Biochemist: The target is a Streptomyces nitrate reductase, possibly just one domain of it: MPLGSRPGPAGPCPELRELKESVRALLGLDDDTAVLIRQLACTEPGCPPLETVVVVLPMEGAARRWTLHRPADQITGDDLRTTLLAPEQHN

The starting binder is a nanobody: QVQLQESGGGLVQPGGSLRLSCAASGSSISDYVVGWYRQDPGKGRELVALIESDGKTNYAGSVKGRFTISRDNAKNTVYLEMSSLKPEDTAVYYCNAFDEENLAKLEGFWGQGTQVTVSS

Predicted complex (target, then binder):
């Protein structure tokens, strides 16, 4: 039973696997580092657009988290470089 | 609210084996990422093994081939099987779980810890 009867099943779909691979390449991560990606979706009327949350869980050091204010299928390599390589804003 | 309780630690000779358990209560951890960490006095906690909600595992190089993490969602429990133990594996071992379905709020739950001592 197919799901995803939404318009354009071949359109800008989430490409989470490609996005995870791009994150690994950008940050130089090996296969033993977990990369978790989820899109935030709101089912209520009038909700804002989708956002994409990226979490990296290294074996050494703290977990790192980024939020990209775009759907996963609209994230470019420049978006990743700008967001993932930016310094933290906390004191 | 998830609460975690570690067990299975103890004193063992080098080369020995132990099985640690991380039993969860309050809520199911089937959608959680669970990690085993260890800590020497005065140092930060070190991640040694991680298991994702889909069962994918990751290991620190220092324990790869000797430690195995697994989950049993029916028992709401994650295990760490440790073999070929070395004195440098001596530490307090903690489990940590965080909800993979809510990555926007990266909060985890920690257990109380269980001591593992590897000594002649």
């Amino acid at each position: 039973m197919p799901l995803g009867s939404r318009p354009g099943p071949a359109g800008p779909c989430p490409e989470l696997r490609e996005l995870k691979e791009s994150v690994r390449a950008l940050l130089g991560l090996d296969d033993d580092t977990a990369v978790l990606i989820r899109q935030l979706a709101c089912t209520e009327p009038g909700c804002p657009p989708l956002e994409t949350v990226v979490v990296v869980l290294p074996m050494e050091g703290a977990a790192r988290r980024w939020t990209l204010h775009r759907p996963a299928d609209q994230i470019t390599g420049d978006d990743l470089r700008t967001t993932l390589l930016a310094p933290e804003q906390h004191n | 609210q998830v609460q975690l309780q570690e067990s299975g630690g103890g004193l063992v000779q080098p080369g020995g084996s132990l099985r640690l358990s991380c039993a969860a209560s309050g809520s199911s951890i089937s959608d959680y990422v669970v990690g085993w960490y260890r800590q020497d006095p005065g140092k930060g906690r070190e991640l040694v093994a991680l298991i994702e909600s889909d069962g994918k595992t990751n290991y620190a190089g220092s324990v790869k081939g000797r430690f195995t993490i697994s989950r049993d969602n029916a028992k709401n429990t994650v295990y760490l099987e440790m073999s070929s133990l070395k004195p440098e594996d001596t530490a307090v071992y903690y489990c940590n779980a965080f909800d993979e379905e809510n990555l926007a709020k990266l909060e985890g739950f920690w257990g109380q810890g269980t001591q593992v001592t590897v000594s002649s």

How does it sit?

Structural biologist: Every structure and binding outcome here is a computed prediction, with no assay behind it. Numbering is sequential along each chain, not by an antibody scheme.

The nanobody's CDR3 covers a largely hydrophobic patch on the target's strands. Its F98 rests on target L36 and L57, L103 on L36, I37, R38, V53 and V55, and L106 on V55 and R65, while E101 forms a salt bridge with target R38. CDR2 and the framework extend the interface to target D32 and M59, both in loops.

Biochemist: The first candidate makes F98Y and L106E, at the residues on target L36 and L57, and V55 and R65. What happens?

Structural biologist: Predicted affinity is lower, and no reliable pose emerges. Both changes bring polar groups to hydrophobic contacts, which may be costly, but their effects can't be separated.

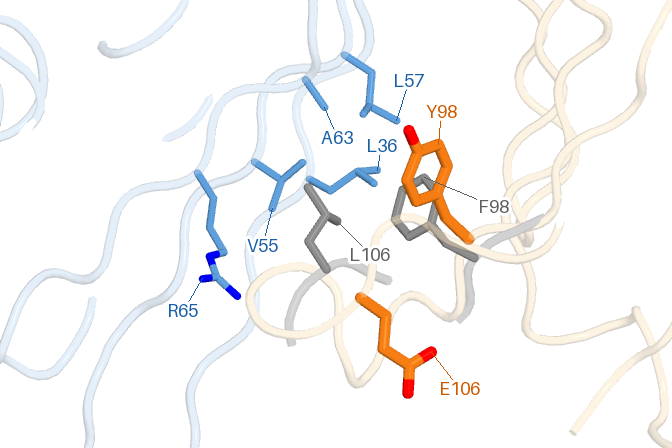
F98Y and L106E overlaid on the earlier pose near target L36, V55, L57 and R65, with old side chains gray, new ones orange and target residues blue. These views use one predicted model apiece and draw its polar contacts as dashes; the text counts only contacts that most of the models share.

Biochemist: What about S30I with A104P? Binder S30 has no steady contact, and A104 makes a backbone hydrogen bond to target R65.

Structural biologist: That is a large predicted gain, and it becomes the running best. P104 keeps the bond and adds packing against target V53, while I30 makes no lasting contact. Binder K56 and Y59 also gain hydrogen bonds to target D31 and D32, respectively. Proline may stiffen CDR3 in a suitable shape, though I30 could contribute indirectly.

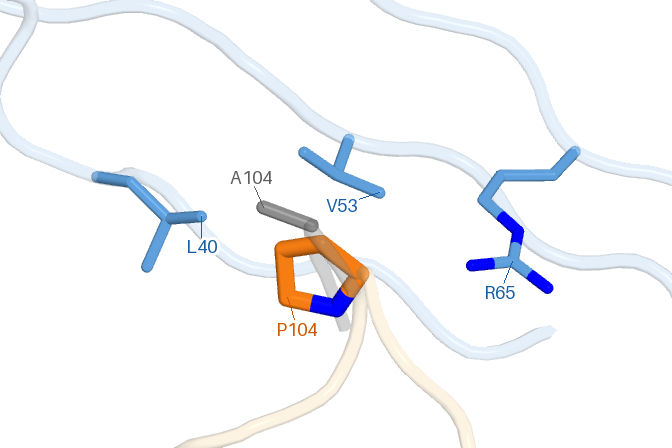
A104P beside target L40, V53 and R65.

Biochemist: And L106Y, replacing the leucine on target V55 and R65?

Structural biologist: Predicted affinity is far lower, with no dependable pose. The site probably suits a compact hydrophobic side chain better than a bulky, polar-tipped ring.

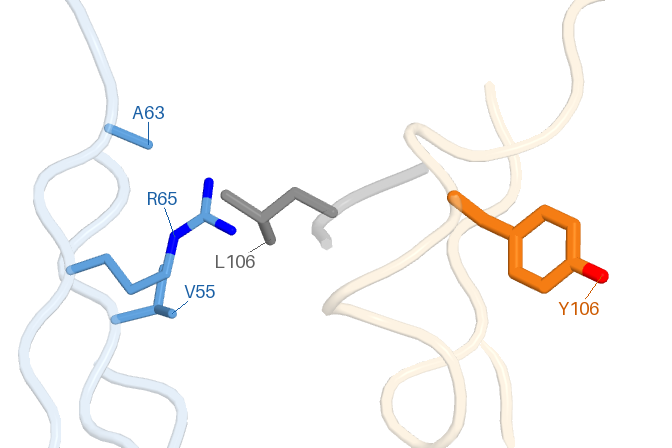
L106Y overlaid on the earlier pose near target V55, A63 and R65.

Biochemist: Take K56S with Y59K. K56 bonds to the backbone of target D31 but lies near the like-charged R24; Y59's backbone bonds to target D32.

Structural biologist: The pair brings a large predicted loss, and the binder's placement becomes uncertain. Serine is probably too short to keep lysine's bond, and replacing the tyrosine could disturb the nearby backbone.

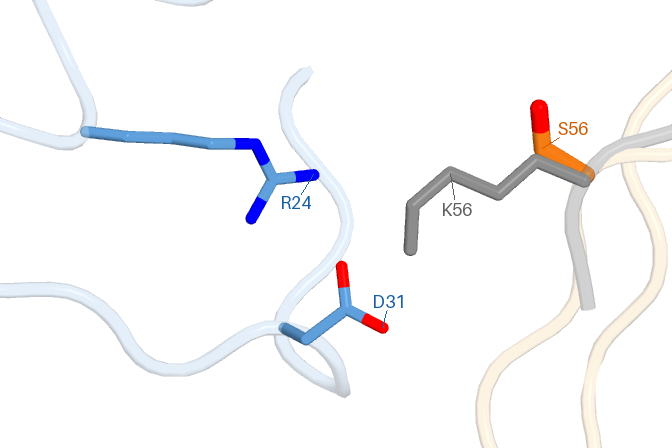
K56S overlaid on the earlier pose near target R24 and D31.

Biochemist: How do F98L and P104A fare? F98 rests on target L36, and P104 contacts V53 and R65.

Structural biologist: Predicted affinity is lower. L98 only grazes target L36 and L57. A104 keeps the backbone bond but loses V53, and binder Y59's bond to target D32 disappears. Thinner packing at either position could be responsible.

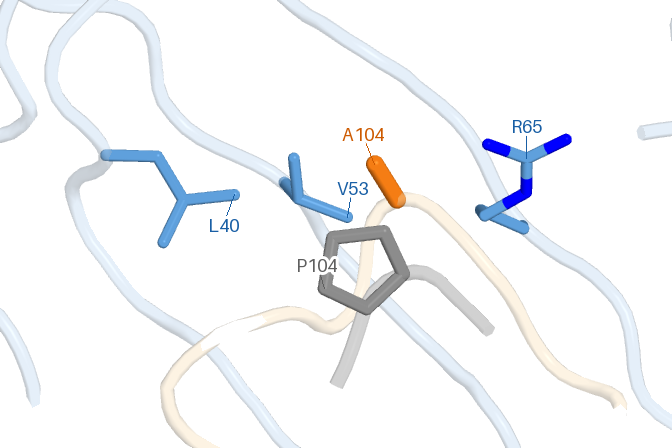
P104A beside target L40, V53 and R65.

Biochemist: Suppose L50I accompanies Y59K. L50 lies against target L57, and Y59 bonds to D32.

Structural biologist: The predicted loss is large, and no convincing pose forms. Isoleucine branches closer to the backbone and may fit L57 poorly, but Y59K could equally be the cause.

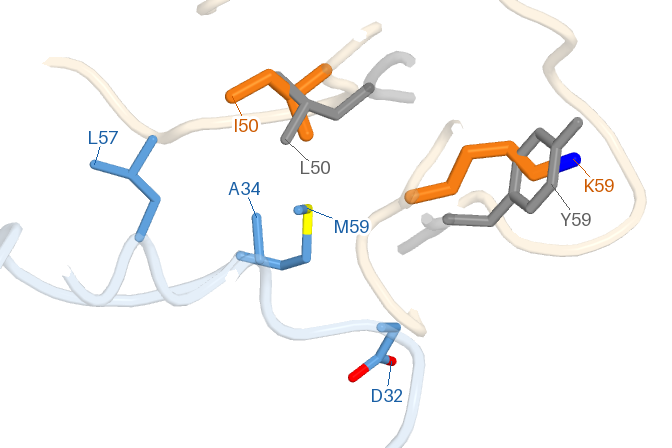
L50I and Y59K with target D32, A34, L57 and M59.

Biochemist: What does L103F do? That leucine touches target L36, R38, V53 and V55.

Structural biologist: Predicted affinity falls sharply, and the complex has no trustworthy arrangement. Phenylalanine is also hydrophobic, so shape is the likely problem: a rigid ring may not fit among so many neighbors.

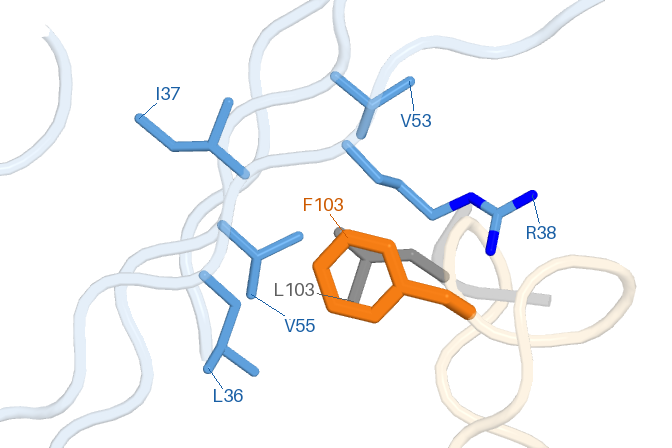
L103F among target L36, I37, R38, V53 and V55.

Biochemist: Consider D54S with K105P. Binder D54 just brushes target K20, and K105 just brushes R65.

Structural biologist: Together they give a large predicted loss, without a settled pose. Such faint contacts hardly explain it. A second proline straight after P104 might distort CDR3, or D54's charge might matter.

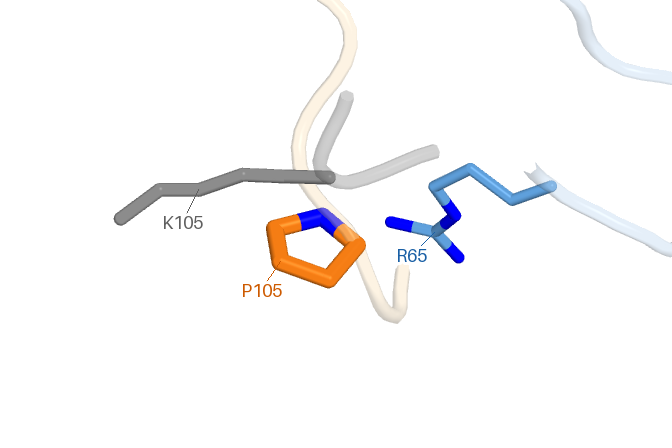
K105P overlaid on the earlier pose near target R65.

Biochemist: And D31N in the binder's CDR1, where the aspartate has no steady target contact?

Structural biologist: Predicted affinity is higher, so this becomes the running best, carrying I30 and P104 along. N31 has no steady partner either, so contacts don't explain the gain.

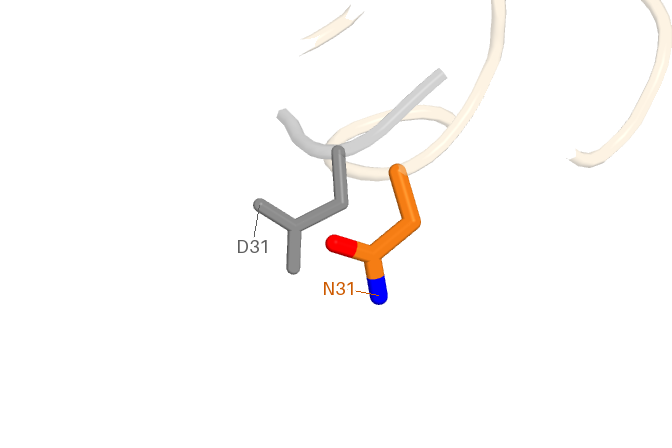
Binder D31N, with no target residue close enough to be drawn.

Biochemist: What comes of L50I with K56R? L50 touches target L57, and K56 bonds to target D31, near R24.

Structural biologist: A large predicted loss, with the pose left in doubt. Arginine keeps the charge but is bulkier. L50I has now appeared in two losing pairs, which makes it suspect without isolating it.

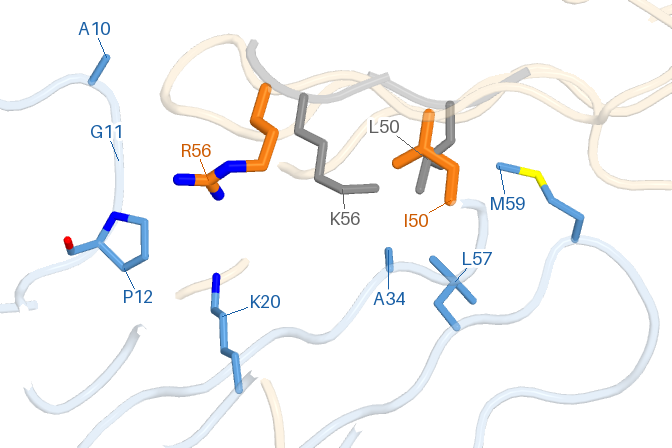
K56R and L50I with target residues including K20, A34, L57 and M59.

Biochemist: How does L106Y behave now that the binder has N31? The leucine still sits on target V55 and R65.

Structural biologist: Predicted affinity is again far lower, with no reliable pose. The same result in both backgrounds supports the inference that tyrosine fits poorly here.

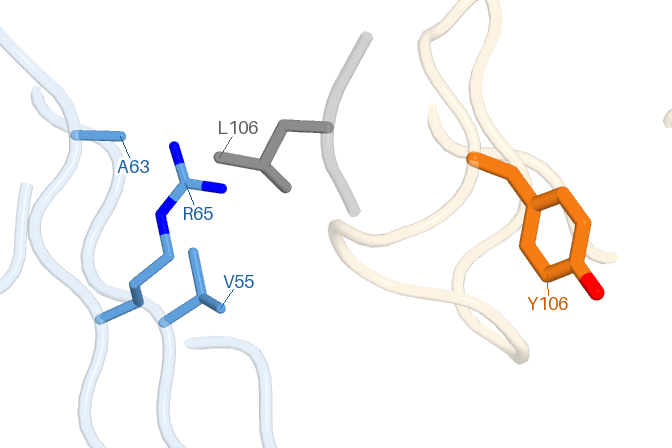
L106Y overlaid on the running best's pose near target V55, A63 and R65.

Biochemist: Take S53G and N58Q in CDR2. S53 skims target R38, and N58 rests against D32.

Structural biologist: This candidate shows a large predicted loss and no well-defined placement. Glycine may loosen the loop, or the longer glutamine may sit badly against D32.

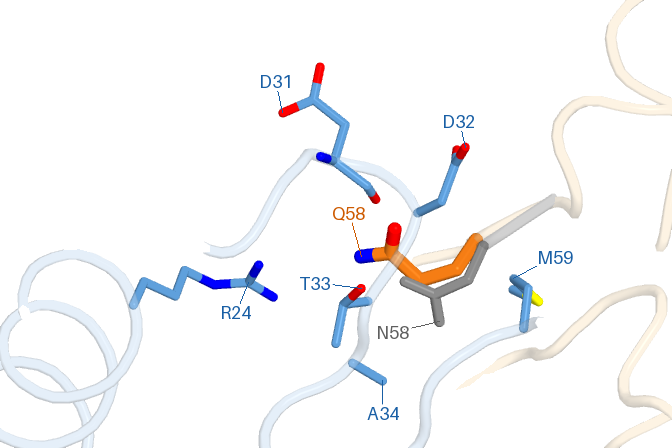
N58Q near target R24, D31, D32 and A34.

Biochemist: What about N58H with E100D? N58 touches target D32, while E100 lies against R38 and forms a salt bridge with it.

Structural biologist: Predicted affinity is much lower. D100 keeps both interactions. H58 bonds to target D31's backbone and touches A34, and binder E52 gains a salt bridge to target K20. However, binder K56 and Y59 lose their hydrogen bonds, and K64 its packing on target D32. Histidine may be displacing a better arrangement, though it isn't tested alone.

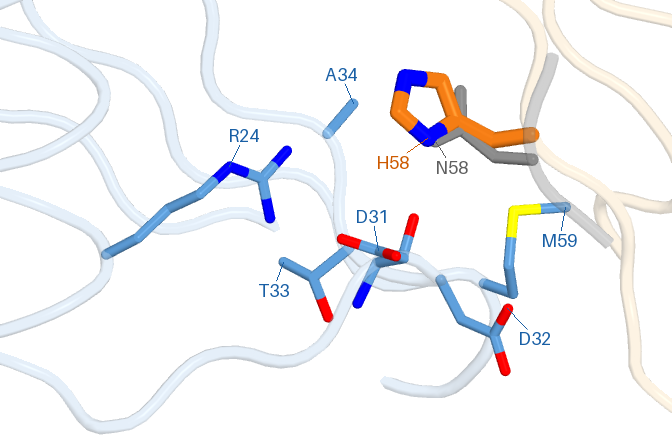
N58H near target R24, D31, D32 and A34.

Biochemist: And K105A, at a lysine with no steady contact in the running best?

Structural biologist: That gives a predicted loss. A105 scarcely reaches target R65. Binder P104 picks up target L40 but loses its packing on R65, and E100 loses its salt bridge to R38. The lysine may help position CDR3 indirectly.

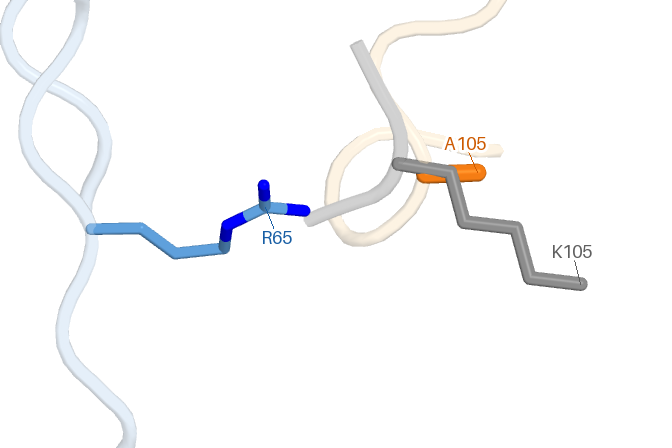
K105A beside target R65.

Biochemist: What do S53T and N58R do, given S53's faint contact with target R38 and N58's contact with D32?

Structural biologist: The predicted loss is large. T53 has no steady contact. R58 forms a salt bridge and a hydrogen bond with target D31 and touches D32, T33 and A34, but approaches the positive R24. Binder K56 loses its bond to D31, and E52 leaves target L36. The new contacts may not repay that repulsion and displacement, though T53 could share the blame.

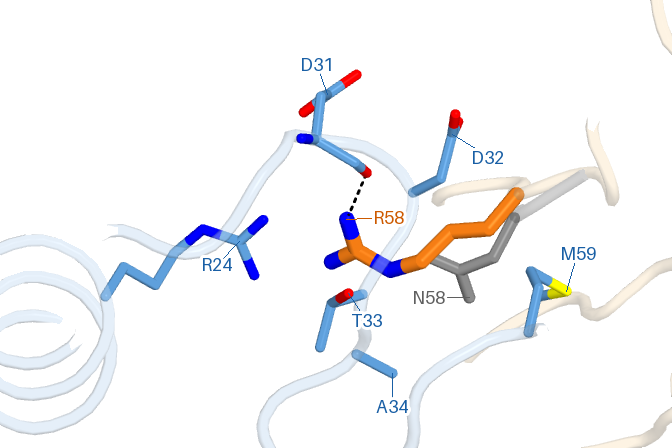
N58R near target R24, D31, D32, T33 and A34.

Biochemist: How about F98V, replacing the ring on target L36 and L57?

Structural biologist: Predicted affinity drops steeply. V98 makes no steady contact, binder E100 loses its packing on target R38, and L103 loses V55. Valine seems too short to reach the patch, and the ring may also support neighboring CDR3 residues.

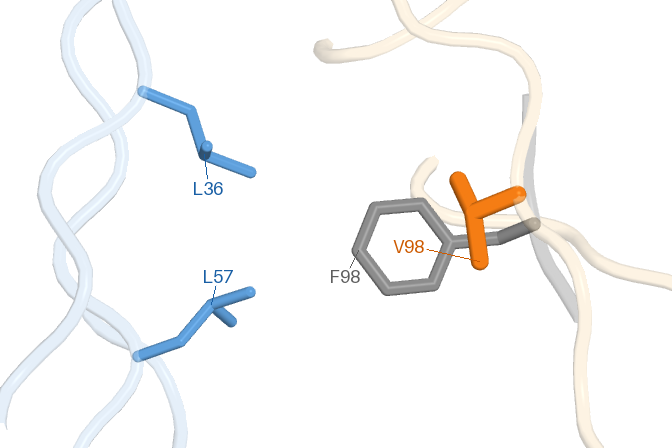
F98V beside target L36 and L57.

Biochemist: And E101D, shortening the acid paired with target R38?

Structural biologist: Predicted affinity is essentially unchanged, so the running best stays. D101 keeps the salt bridge, and binder K56 gains one with target D31. Charge appears to matter more than length here.

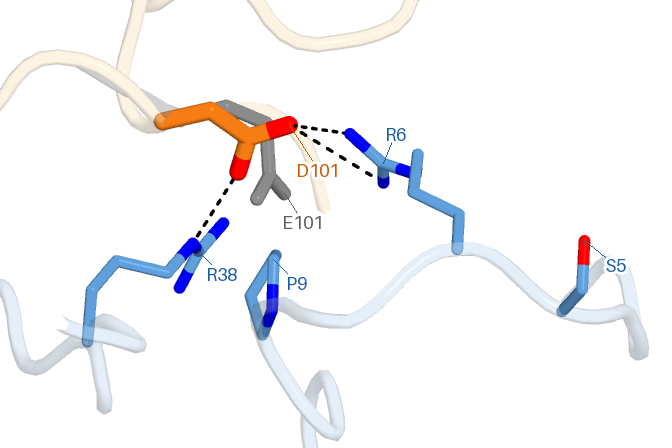
E101D with target S5, R6, P9 and R38.

Biochemist: Which design is best overall?

Structural biologist: The one carrying S30I, D31N and A104P. Its predicted affinity is far higher than the start's, with moderate confidence in the interface: QVQLQESGGGLVQPGGSLRLSCAASGSSIINYVVGWYRQDPGKGRELVALIESDGKTNYAGSVKGRFTISRDNAKNTVYLEMSSLKPEDTAVYYCNAFDEENLPKLEGFWGQGTQVTVSS

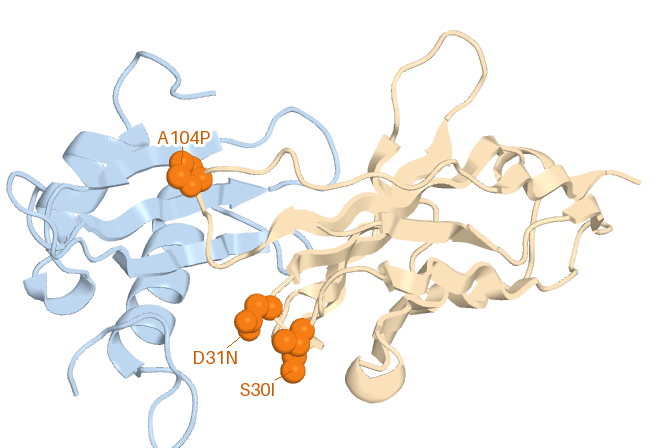
The final complex, with the target pale blue, the binder pale orange and side chains that differ from the start as orange spheres.

Biochemist: So what does this target want from a binder?

Structural biologist: The predictions favor closely fitted hydrophobic side chains over target L36, V53, V55 and L57: phenylalanine at binder position 98 and leucines at 103 and 106. Proline at 104 is favored too, although it is never changed alone. Acids at 100 and 101 pair with target R38, and either length serves at 101. Away from steady contacts, lysine is preferred at 105 and asparagine over aspartate at 31.

The predictions also favor keeping binder L50 on target L57, and K56, N58, Y59 and K64 along the target's D31 and D32 loop, though the changes tried in this region all come in pairs. They argue against a small side chain at 98, phenylalanine at 103, tyrosine at 106 and, less certainly, larger residues at 58 whose new contacts displace existing hydrogen bonds.